# Varying a nanobody against an HPF/RaiA family protein

The target is an HPF/RaiA family ribosome-associated protein from Actinomycetota.

Target sequence: MTLPDELSIVDQTLRIGAGVEPSERPAIVEHWTSLDHRLRSFDPAAVELQLTVKERDTPSQKATLEAWIAGFPRLVATSHRTDFDAAMMEVRDDLIRQITDTKQRTEPRNNKHRRDTTRHG

Starting nanobody, numbered sequentially along the chain: QVQLQESGGGLVQAGGSLRLSCAASGRTSRIIAMGWFRQAPGKEREFVAAISGARGRTKYVDSVKGRFTISRDNSKNTVYLEMNSLKPEDTAVYYCGAARVFYDDESRPENYDYWGQGTQVTVSS

Here is the predicted structure of the unmutated complex.
């Protein structure tokens, strides 16, 4: 539950691009509460999200959600769902998974004795 | 609540340079974008440049590309506009704006929540 006077980190950091109307932003932010929860530990100044939707409401619809988070590689979630709401849920869930996987990849397993992380997953 | 204070305006000859600053104070942790707009007498407030997001993406109106550079300090609470090769048509009051969220386009003044008082830039021939 979000307090009326406070912005979620998703609400602060989400850039709406092509294919999404500004009036739709509040509904998207509300449906992305799980993504907000996943990002809550990050500084808003260190997070950027961008959502674009190409060819909206056609069989060729493609939603793309990109994330730049300090210390992370660029993350990209896509959906080819033709239902817009389903596409929004799919990119949300995919990004959550990628954030989780990236944190696990960067956490050391036997790491203090070795600092070569280029071949580990 | 956020307060914005511009500085660095003045009178300069054509071809000259100025550096504008905009310092944000108050609850600045909620600012995601800062931008410069300008307004000449009898004209609407026009977008000049913005810097936004964690990556510091920049956007410029075409008429200033290659001449103006927007940047910000490490705290992200102060933005700068380096203005080079100034022309008489750059004469205006320059306003700093700050936004707490993105909606669609940082070049639109209605997407900015806070505004400074403005600083005059006058470019003489």
């Amino acid at each position: 539950m979000t307090l009326p006077d406070e912005l979620s980190i998703v609400d602060q950091t989400l850039r709406i691009g092509a294919g999404v109307e500004p009036s739709e932003r509040p509904a998207i932010v509300e449906h992305w509460t799980s993504l907000d929860h996943r990002l809550r530990s990050f500084d808003p100044a260190a997070v950027e999200l961008q959502l674009t939707v190409k060819e909206r409401d056609t069989p060729s619809q493609k939603a793309t959600l990109e994330a730049w988070i300090a210390g992370f590689p660029r993350l990209v979630a896509t959906s080819h769902r033709t239902d817009f709401d389903a596409a929004m849920m799919e990119v949300r869930d995919d990004l959550i998974r990628q954030i989780t996987d990236t944190k696990q990849r960067t956490e050391p397993r036997n790491n203090k004795h070795r600092r070569d992380t280029t071949r580990h997953g | 609540q956020v307060q914005l204070q511009e500085s660095g305006g003045g009178l300069v000859q054509a071809g000259g340079s100025l550096r504008l600053s905009c310092a944000a104070s108050g609850r600045t942790s909620r600012i995601i974008a800062m931008g410069w707009f300008r307004q000449a007498p009898g004209k609407e407030r026009e977008f000049v440049a913005a810097i936004s997001g964690a990556r510091g993406r920049t956007k410029y109106v075409d008429s200033v590309k290659g001449r103006f550079t927007i940047s910000r300090d490490n705290s992200k609470n102060t933005v700068y506009l380096e203005m080079n090769s100034l022309k008489p048509e750059d004469t205006a009051v320059y306003y700093c704006g700050a936004a707490r969220v993105f909606y669609d386009d940082e070049s639109r003044p209605e997407n900015y929540d806070y505004w400074g008082q403005g600083t005059q830039v006058t470019v003489s021939s």

Every structure and binding outcome here is a computer prediction, not a laboratory measurement.

## R55L and R100S

Do R55L and R100S together weaken binding? Yes, the variant is predicted to bind more weakly than the starting design.

In the binder's CDR2 loop, Arg55 lies against the target's Trp68 and hydrogen-bonds through its backbone to the target's Glu48. Arg100, in CDR3, only grazes the target's Leu7 and Gln12. With both positive charges gone, the binder has no reliable placement. Arg55 has more contact to lose, but the two changes cannot be separated here.

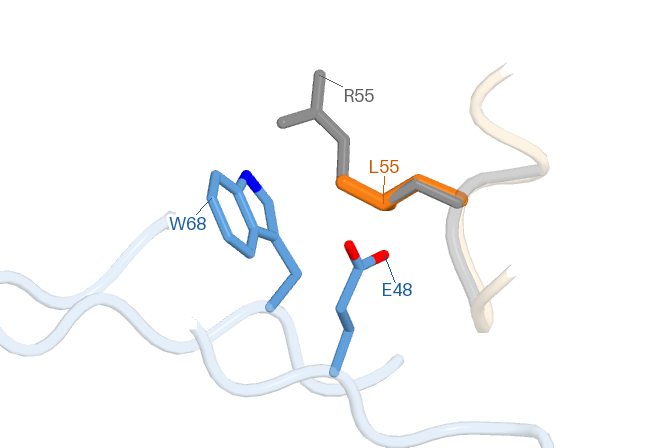
R55L overlaid on the earlier pose, with the old side chain gray, the new one orange, and the target's Glu48 and Trp68 blue. Throughout, dashed lines are the polar contacts of just the one model drawn; some don't hold up in repeat predictions, and the text doesn't count them.

## R55M

Would the R55M variant outcompete the starting design? No, it is predicted to lose.

Methionine is long and flexible like arginine, yet the model cannot settle on a complex. Length alone seems insufficient: arginine's flat, charged tip may suit a spot between the target's aromatic Trp68 and acidic Glu48.

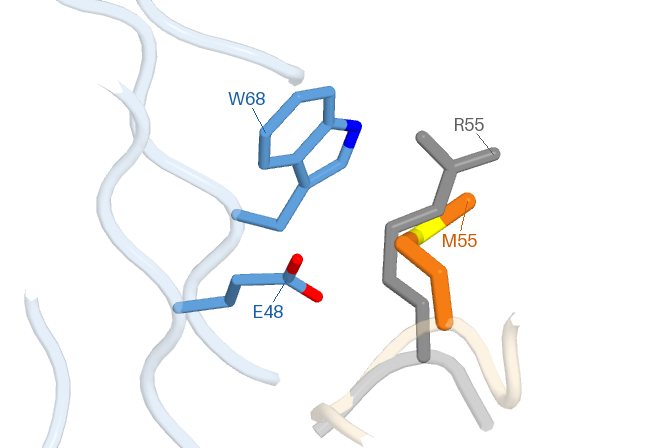
R55M beside the target's Glu48 and Trp68.

## S29A and R55Y

Does pairing S29A with R55Y help, hurt or do nothing? It hurts predicted binding.

The binder's Ser29, in CDR1, only brushes the target's Gln12, and alanine removes its hydroxyl. Tyrosine at 55 could in principle stack on the target's Trp68, but no convincing pose emerges. Either change could be responsible.

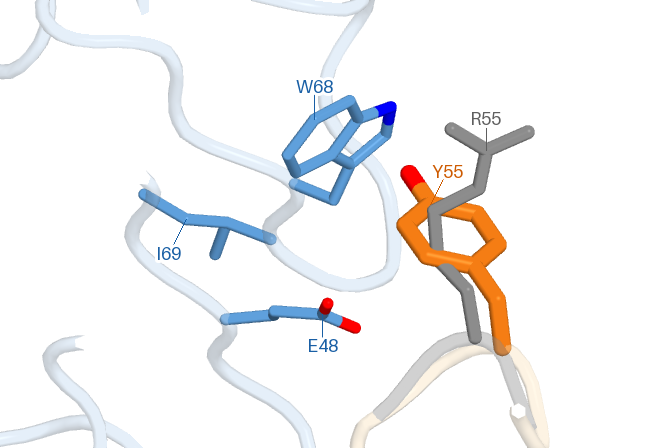
R55Y with the target's Glu48, Trp68 and Ile69.

## F102W

What is the expected effect of F102W? It is expected to diminish binding.

Phe102, in the binder's CDR3, rests on the target's strand residues Leu14 and Arg15, while its backbone hydrogen-bonds to the target's Arg25. Tryptophan leaves the docking uncertain, perhaps because its larger ring does not fit the same space.

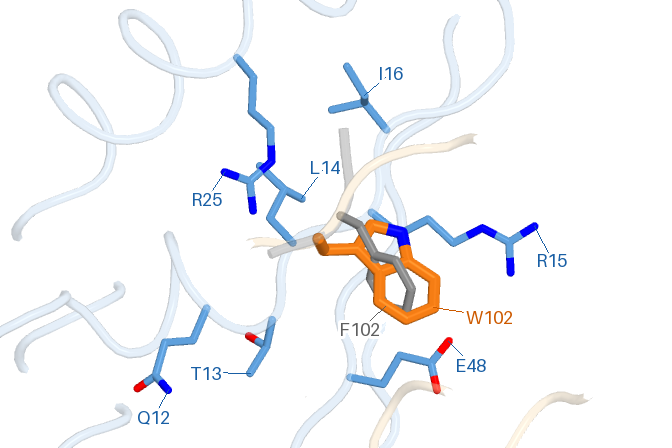
F102W among target residues including Leu14, Arg15 and Arg25.

## G53W

Does G53W make the nanobody a weaker binder? No, it is predicted to make a much stronger one.

Gly53, in CDR2, has no side chain and hardly reaches the target's Glu48. Tryptophan instead presses against Ala45 on a short target helix, and other contacts shift. The binder's Ser29 now meets the target's Asp43 and forms a backbone-to-backbone hydrogen bond with Ala45. The binder's Ser52 switches its hydrogen bond from the target's Arg15 to Glu48, while the binder's Arg57 loses its bond to Gln50.

The gain may come from this reseating as much as from the new ring's own contact. The G53W variant becomes the best design so far, and the next changes build on it.

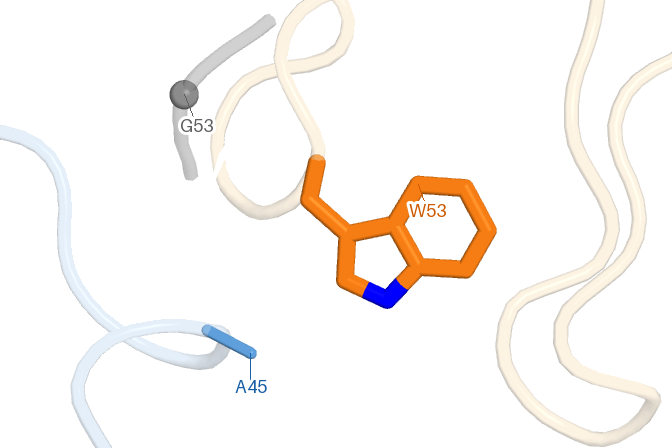
G53W at the target's Ala45, with the old binder overlaid on the new pose.

## R57Y

Would the R57Y variant beat the best design so far? No, the prediction has it losing.

The binder's Arg57, in CDR2, sits close to the target's Arg15, so removing one positive charge looks attractive. Tyrosine, however, makes only a glancing contact with Arg15. The contacts do not explain the loss, but like charges in proximity are not automatically worth removing.

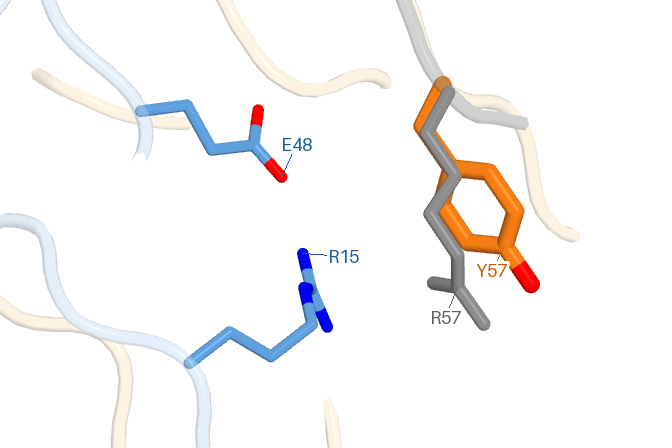
R57Y near the target's Arg15 and Glu48.

## W53V and A54P

Are W53V and A54P together helpful, harmful or neutral? They are very harmful to predicted binding.

The binder's Trp53 covers the target's Ala45, and its neighbor Ala54 nestles against Ala46 and Val47. After both changes, no dependable pose remains. Valine offers less surface, while proline restricts the backbone and removes its hydrogen-bond donor, so either could unseat CDR2.

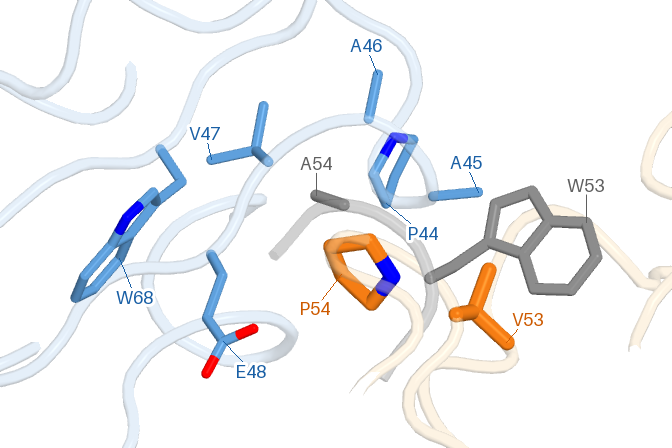
W53V and A54P beside target residues Pro44 through Glu48 and Trp68.

## R55Y

What should we expect from R55Y alone, in the design carrying Trp53? Binding is expected to fall sharply.

Here the binder's Arg55 lies against the target's Glu48 and Trp68, hydrogen-bonds to Gln50, and keeps its backbone bond to Glu48. With tyrosine, the model finds no clear way to dock. An aromatic ring apparently cannot replace this mix of reach, charge and hydrogen bonding.

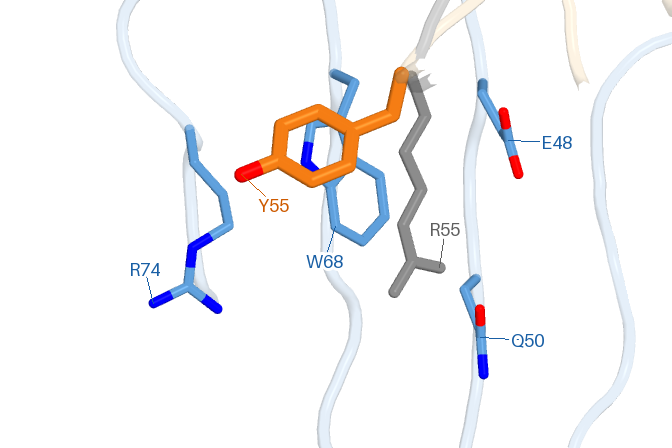
R55Y overlaid on the earlier pose, with the target's Glu48, Gln50, Trp68 and Arg74.

## W53R

Does W53R weaken binding? No, predicted binding is about the same.

Arginine only skims the target's Ala45, where the binder's tryptophan sits firmly. That suggests close aromatic packing is not essential, and that a large side chain in place of glycine may be what counts. Without a gain, Trp53 stays.

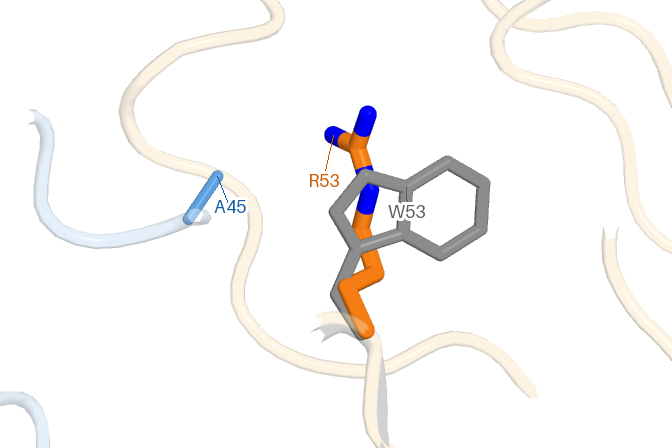
W53R next to the target's Ala45.

## I32K and V101L

Would a variant with I32K and V101L outcompete the best design so far? No, it is predicted to lose by a wide margin.

The binder's Ile32, in CDR1, makes a hydrophobic contact with the target's Pro44. Val101, in CDR3, lightly touches the target's Leu3, Leu7, Asp11 and Gln12. The variant has no trustworthy pose. Lysine may bring charge into a nonpolar contact, or leucine may crowd its neighbors; the pair does not tell us which.

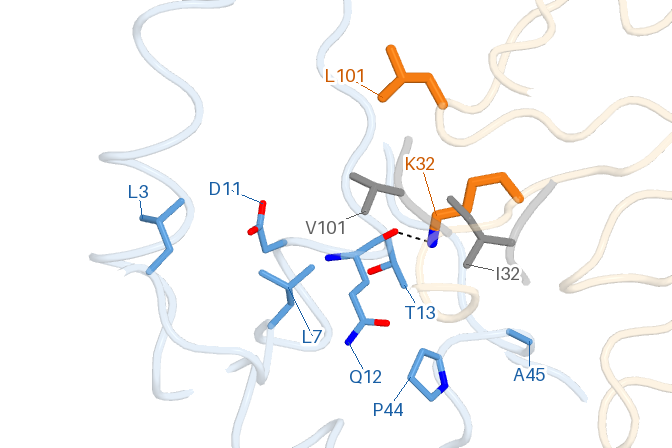
I32K and V101L with target residues including Leu7, Asp11, Gln12 and Pro44.

## S52P

Does S52P help, hurt or make no difference? In the prediction, it hurts badly.

The binder's Ser52 hydrogen-bonds to Glu48 on a target strand. Proline cannot donate that bond and may also distort CDR2, which could explain why the pose becomes uncertain.

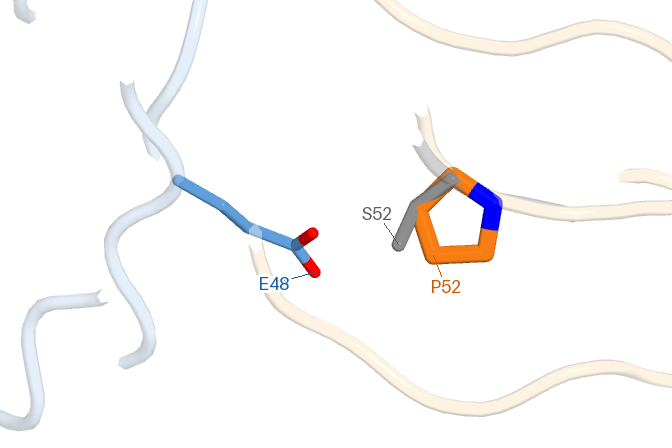
S52P overlaid on the earlier pose, beside the target's Glu48.

## R100L

How is R100L expected to affect binding? It is expected to have little effect.

In the best design so far, the binder's Arg100 forms a salt bridge with the target's Asp5. Leucine gives that up and leans on Pro4 in the target's N-terminal loop. Either the new contact compensates or the salt bridge contributes little. The change is not kept.

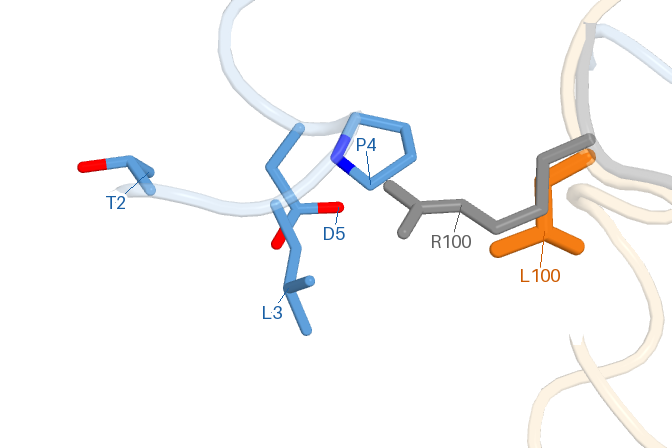
R100L beside target residues Thr2 through Asp5.

## R100N

Does R100N make a weaker binder? No, modelled binding is again roughly unchanged.

Asparagine also trades the salt bridge with the target's Asp5 for contact with Pro4. Since polar and hydrophobic replacements fare alike, binder position 100 appears tolerant. Arg100 remains.

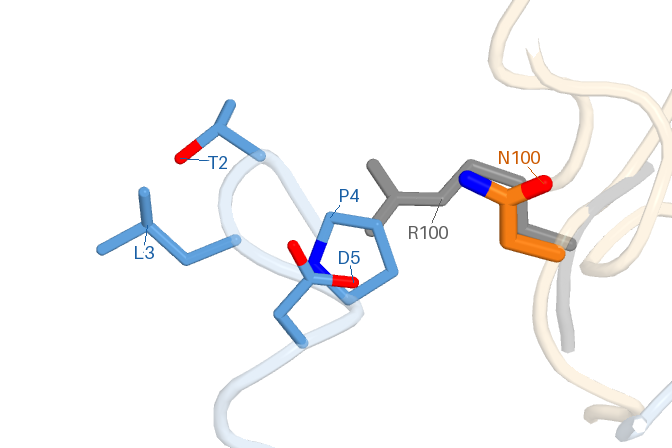
R100N beside target residues Thr2 through Asp5.

## R55K

Would the R55K variant win against the best design so far? No, it is predicted to fall far behind.

Lysine preserves the binder's positive charge near the target's Glu48, yet yields no well-defined complex. Taken with the other replacements, this points to arginine's guanidinium group, which can donate several hydrogen bonds and offers a flat face. That plausibly suits the target's Gln50 and Trp68 better than lysine's compact amine.

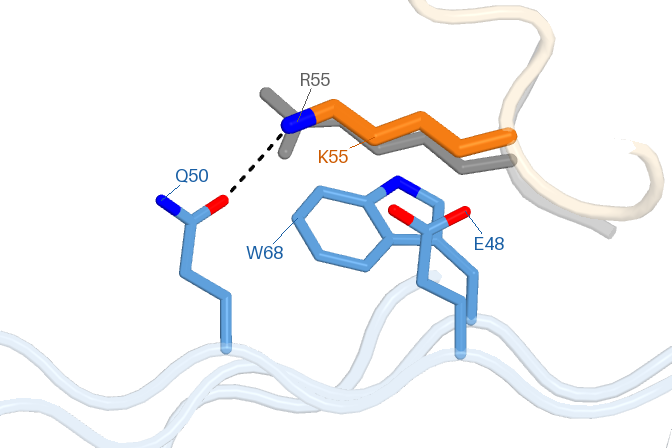
R55K with the target's Glu48, Gln50 and Trp68.

## S52F

Is S52F a help, a hindrance or neither? It is a major hindrance to predicted binding.

Phenylalanine removes the binder's hydroxyl beside the target's Glu48 and adds a bulky ring, and the model no longer places the binder with confidence. Both proline and phenylalanine lack serine's small polar group, which this position seems to need.

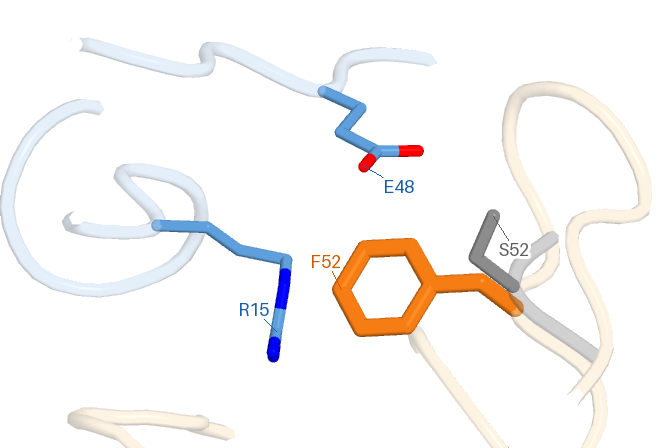
S52F near the target's Arg15 and Glu48.

## R30I

What is R30I expected to do? It is expected to enhance binding.

The binder's Arg30, in CDR1, hydrogen-bonds to the target's Gln12 and lies against Pro44. Isoleucine touches both only lightly, so the contacts do not account for the gain. One possibility is that a shorter, less flexible side chain costs less to hold in place. R30I joins G53W in the best design so far.

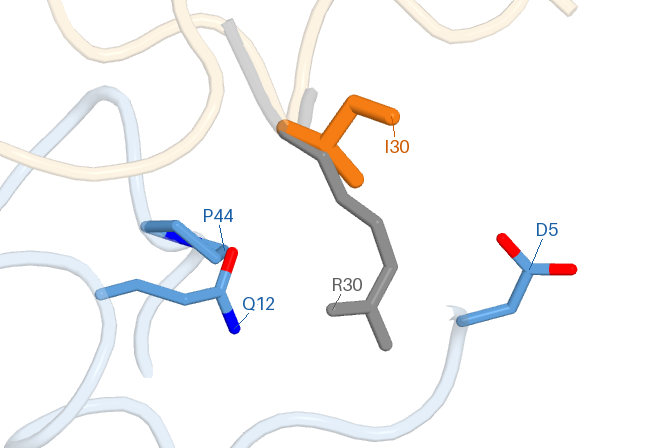
R30I with the target's Asp5, Gln12 and Pro44.

## I31Y and V101T

Do I31Y and V101T together weaken binding? No, they are predicted to strengthen it.

Tyr31, in the binder's CDR1, grazes the target's Ala45 just as isoleucine does. Thr101 keeps valine's contact with the target's Gln12, while adding a hydroxyl suited to a polar surface. Elsewhere, the binder's Ile30 gains a backbone hydrogen bond to Gln12, Arg57 settles against the target's Arg15, and Arg100 against Asp5.

The benefit may lie in these small adjustments, and neither change can be credited alone. Both are carried forward.

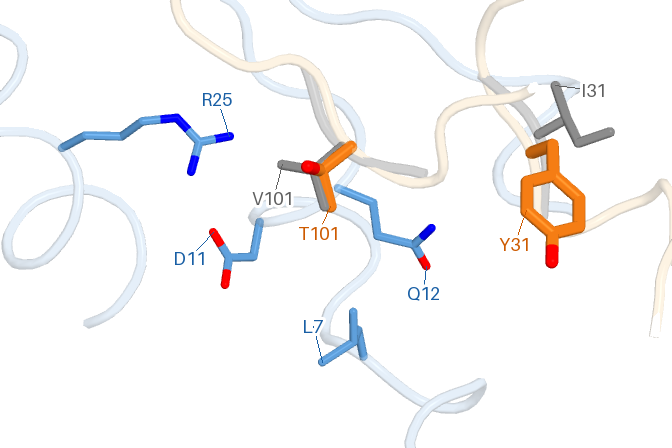
I31Y and V101T with the target's Leu7, Asp11, Gln12 and Arg25.

## A99L

Would the A99L variant outcompete the best design so far? Yes, it is predicted to win.

Neither alanine nor leucine at this CDR3 position makes lasting contact with the target. However, the binder's Tyr103 now rests on the target's Arg25, while Arg100 stops packing against Asp5. Leucine probably acts indirectly, by adjusting the shape of CDR3. The change is kept.

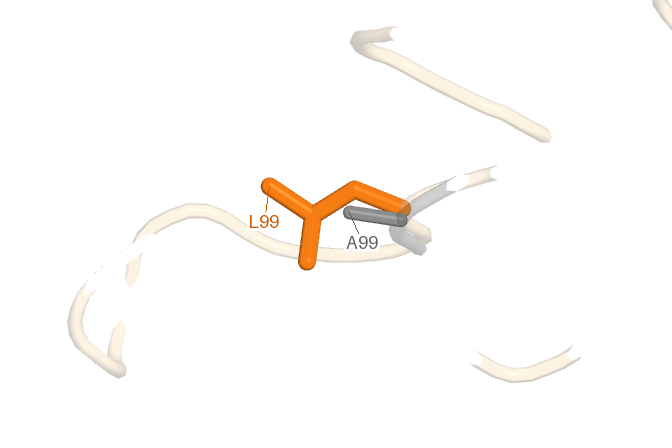
A99L, with no target residue close enough to be drawn.

## The resulting design

The best design overall carries R30I, I31Y, G53W, A99L and V101T. It is predicted to bind far better than the starting nanobody, with a confidently modelled interface.

Final sequence: QVQLQESGGGLVQAGGSLRLSCAASGRTSIYIAMGWFRQAPGKEREFVAAISWARGRTKYVDSVKGRFTISRDNSKNTVYLEMNSLKPEDTAVYYCGALRTFYDDESRPENYDYWGQGTQVTVSS

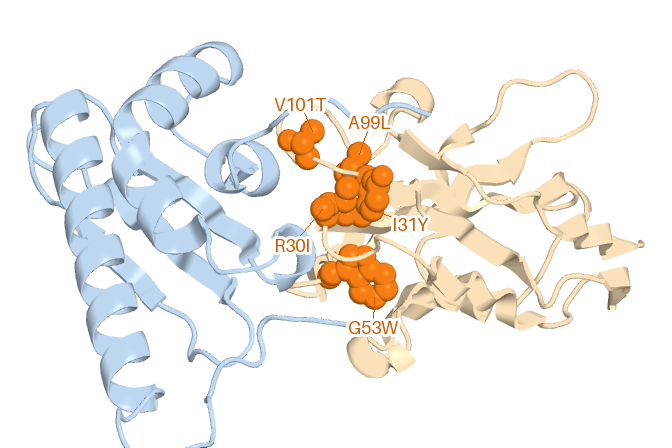
The final complex, with the target pale blue, the binder pale orange, and side chains that differ from the start as orange spheres.

## What this target wants from a binder

The predictions favor a CDR2 fitted closely to the target's Ala45 through Gln50. That means a small hydrogen-bonding serine at binder position 52 for Glu48, and a large side chain at 53, either tryptophan or arginine. Ala54 lies against the target's Ala46 and Val47, and arginine at 55 engages Glu48, Gln50 and Trp68. Arginine is also preferred over tyrosine at 57, despite the target's nearby Arg15.

In CDR1, the favored design holds the target's Asp43 through Ala45 with Ser29 and hydrophobic Ile32, and does better with isoleucine than arginine at 30. The target's Gln12 is a hub for hydrogen bonds from the binder's Ile30, Arg100, Thr101 and Phe102, largely involving backbone atoms. Phe102 also covers the target's Thr13, Arg15 and Glu48, Tyr103 meets Arg25, and Glu106 forms a salt bridge with Arg15. Leucine at 99 appears to support CDR3 indirectly, while the side chain at 100 can vary.

The predictions argue against replacing the binder's Arg55, even with lysine, putting proline or phenylalanine at 52, or enlarging Phe102 to tryptophan. They also disfavor W53V with A54P and I32K with V101L, although those changes are only assessed in pairs.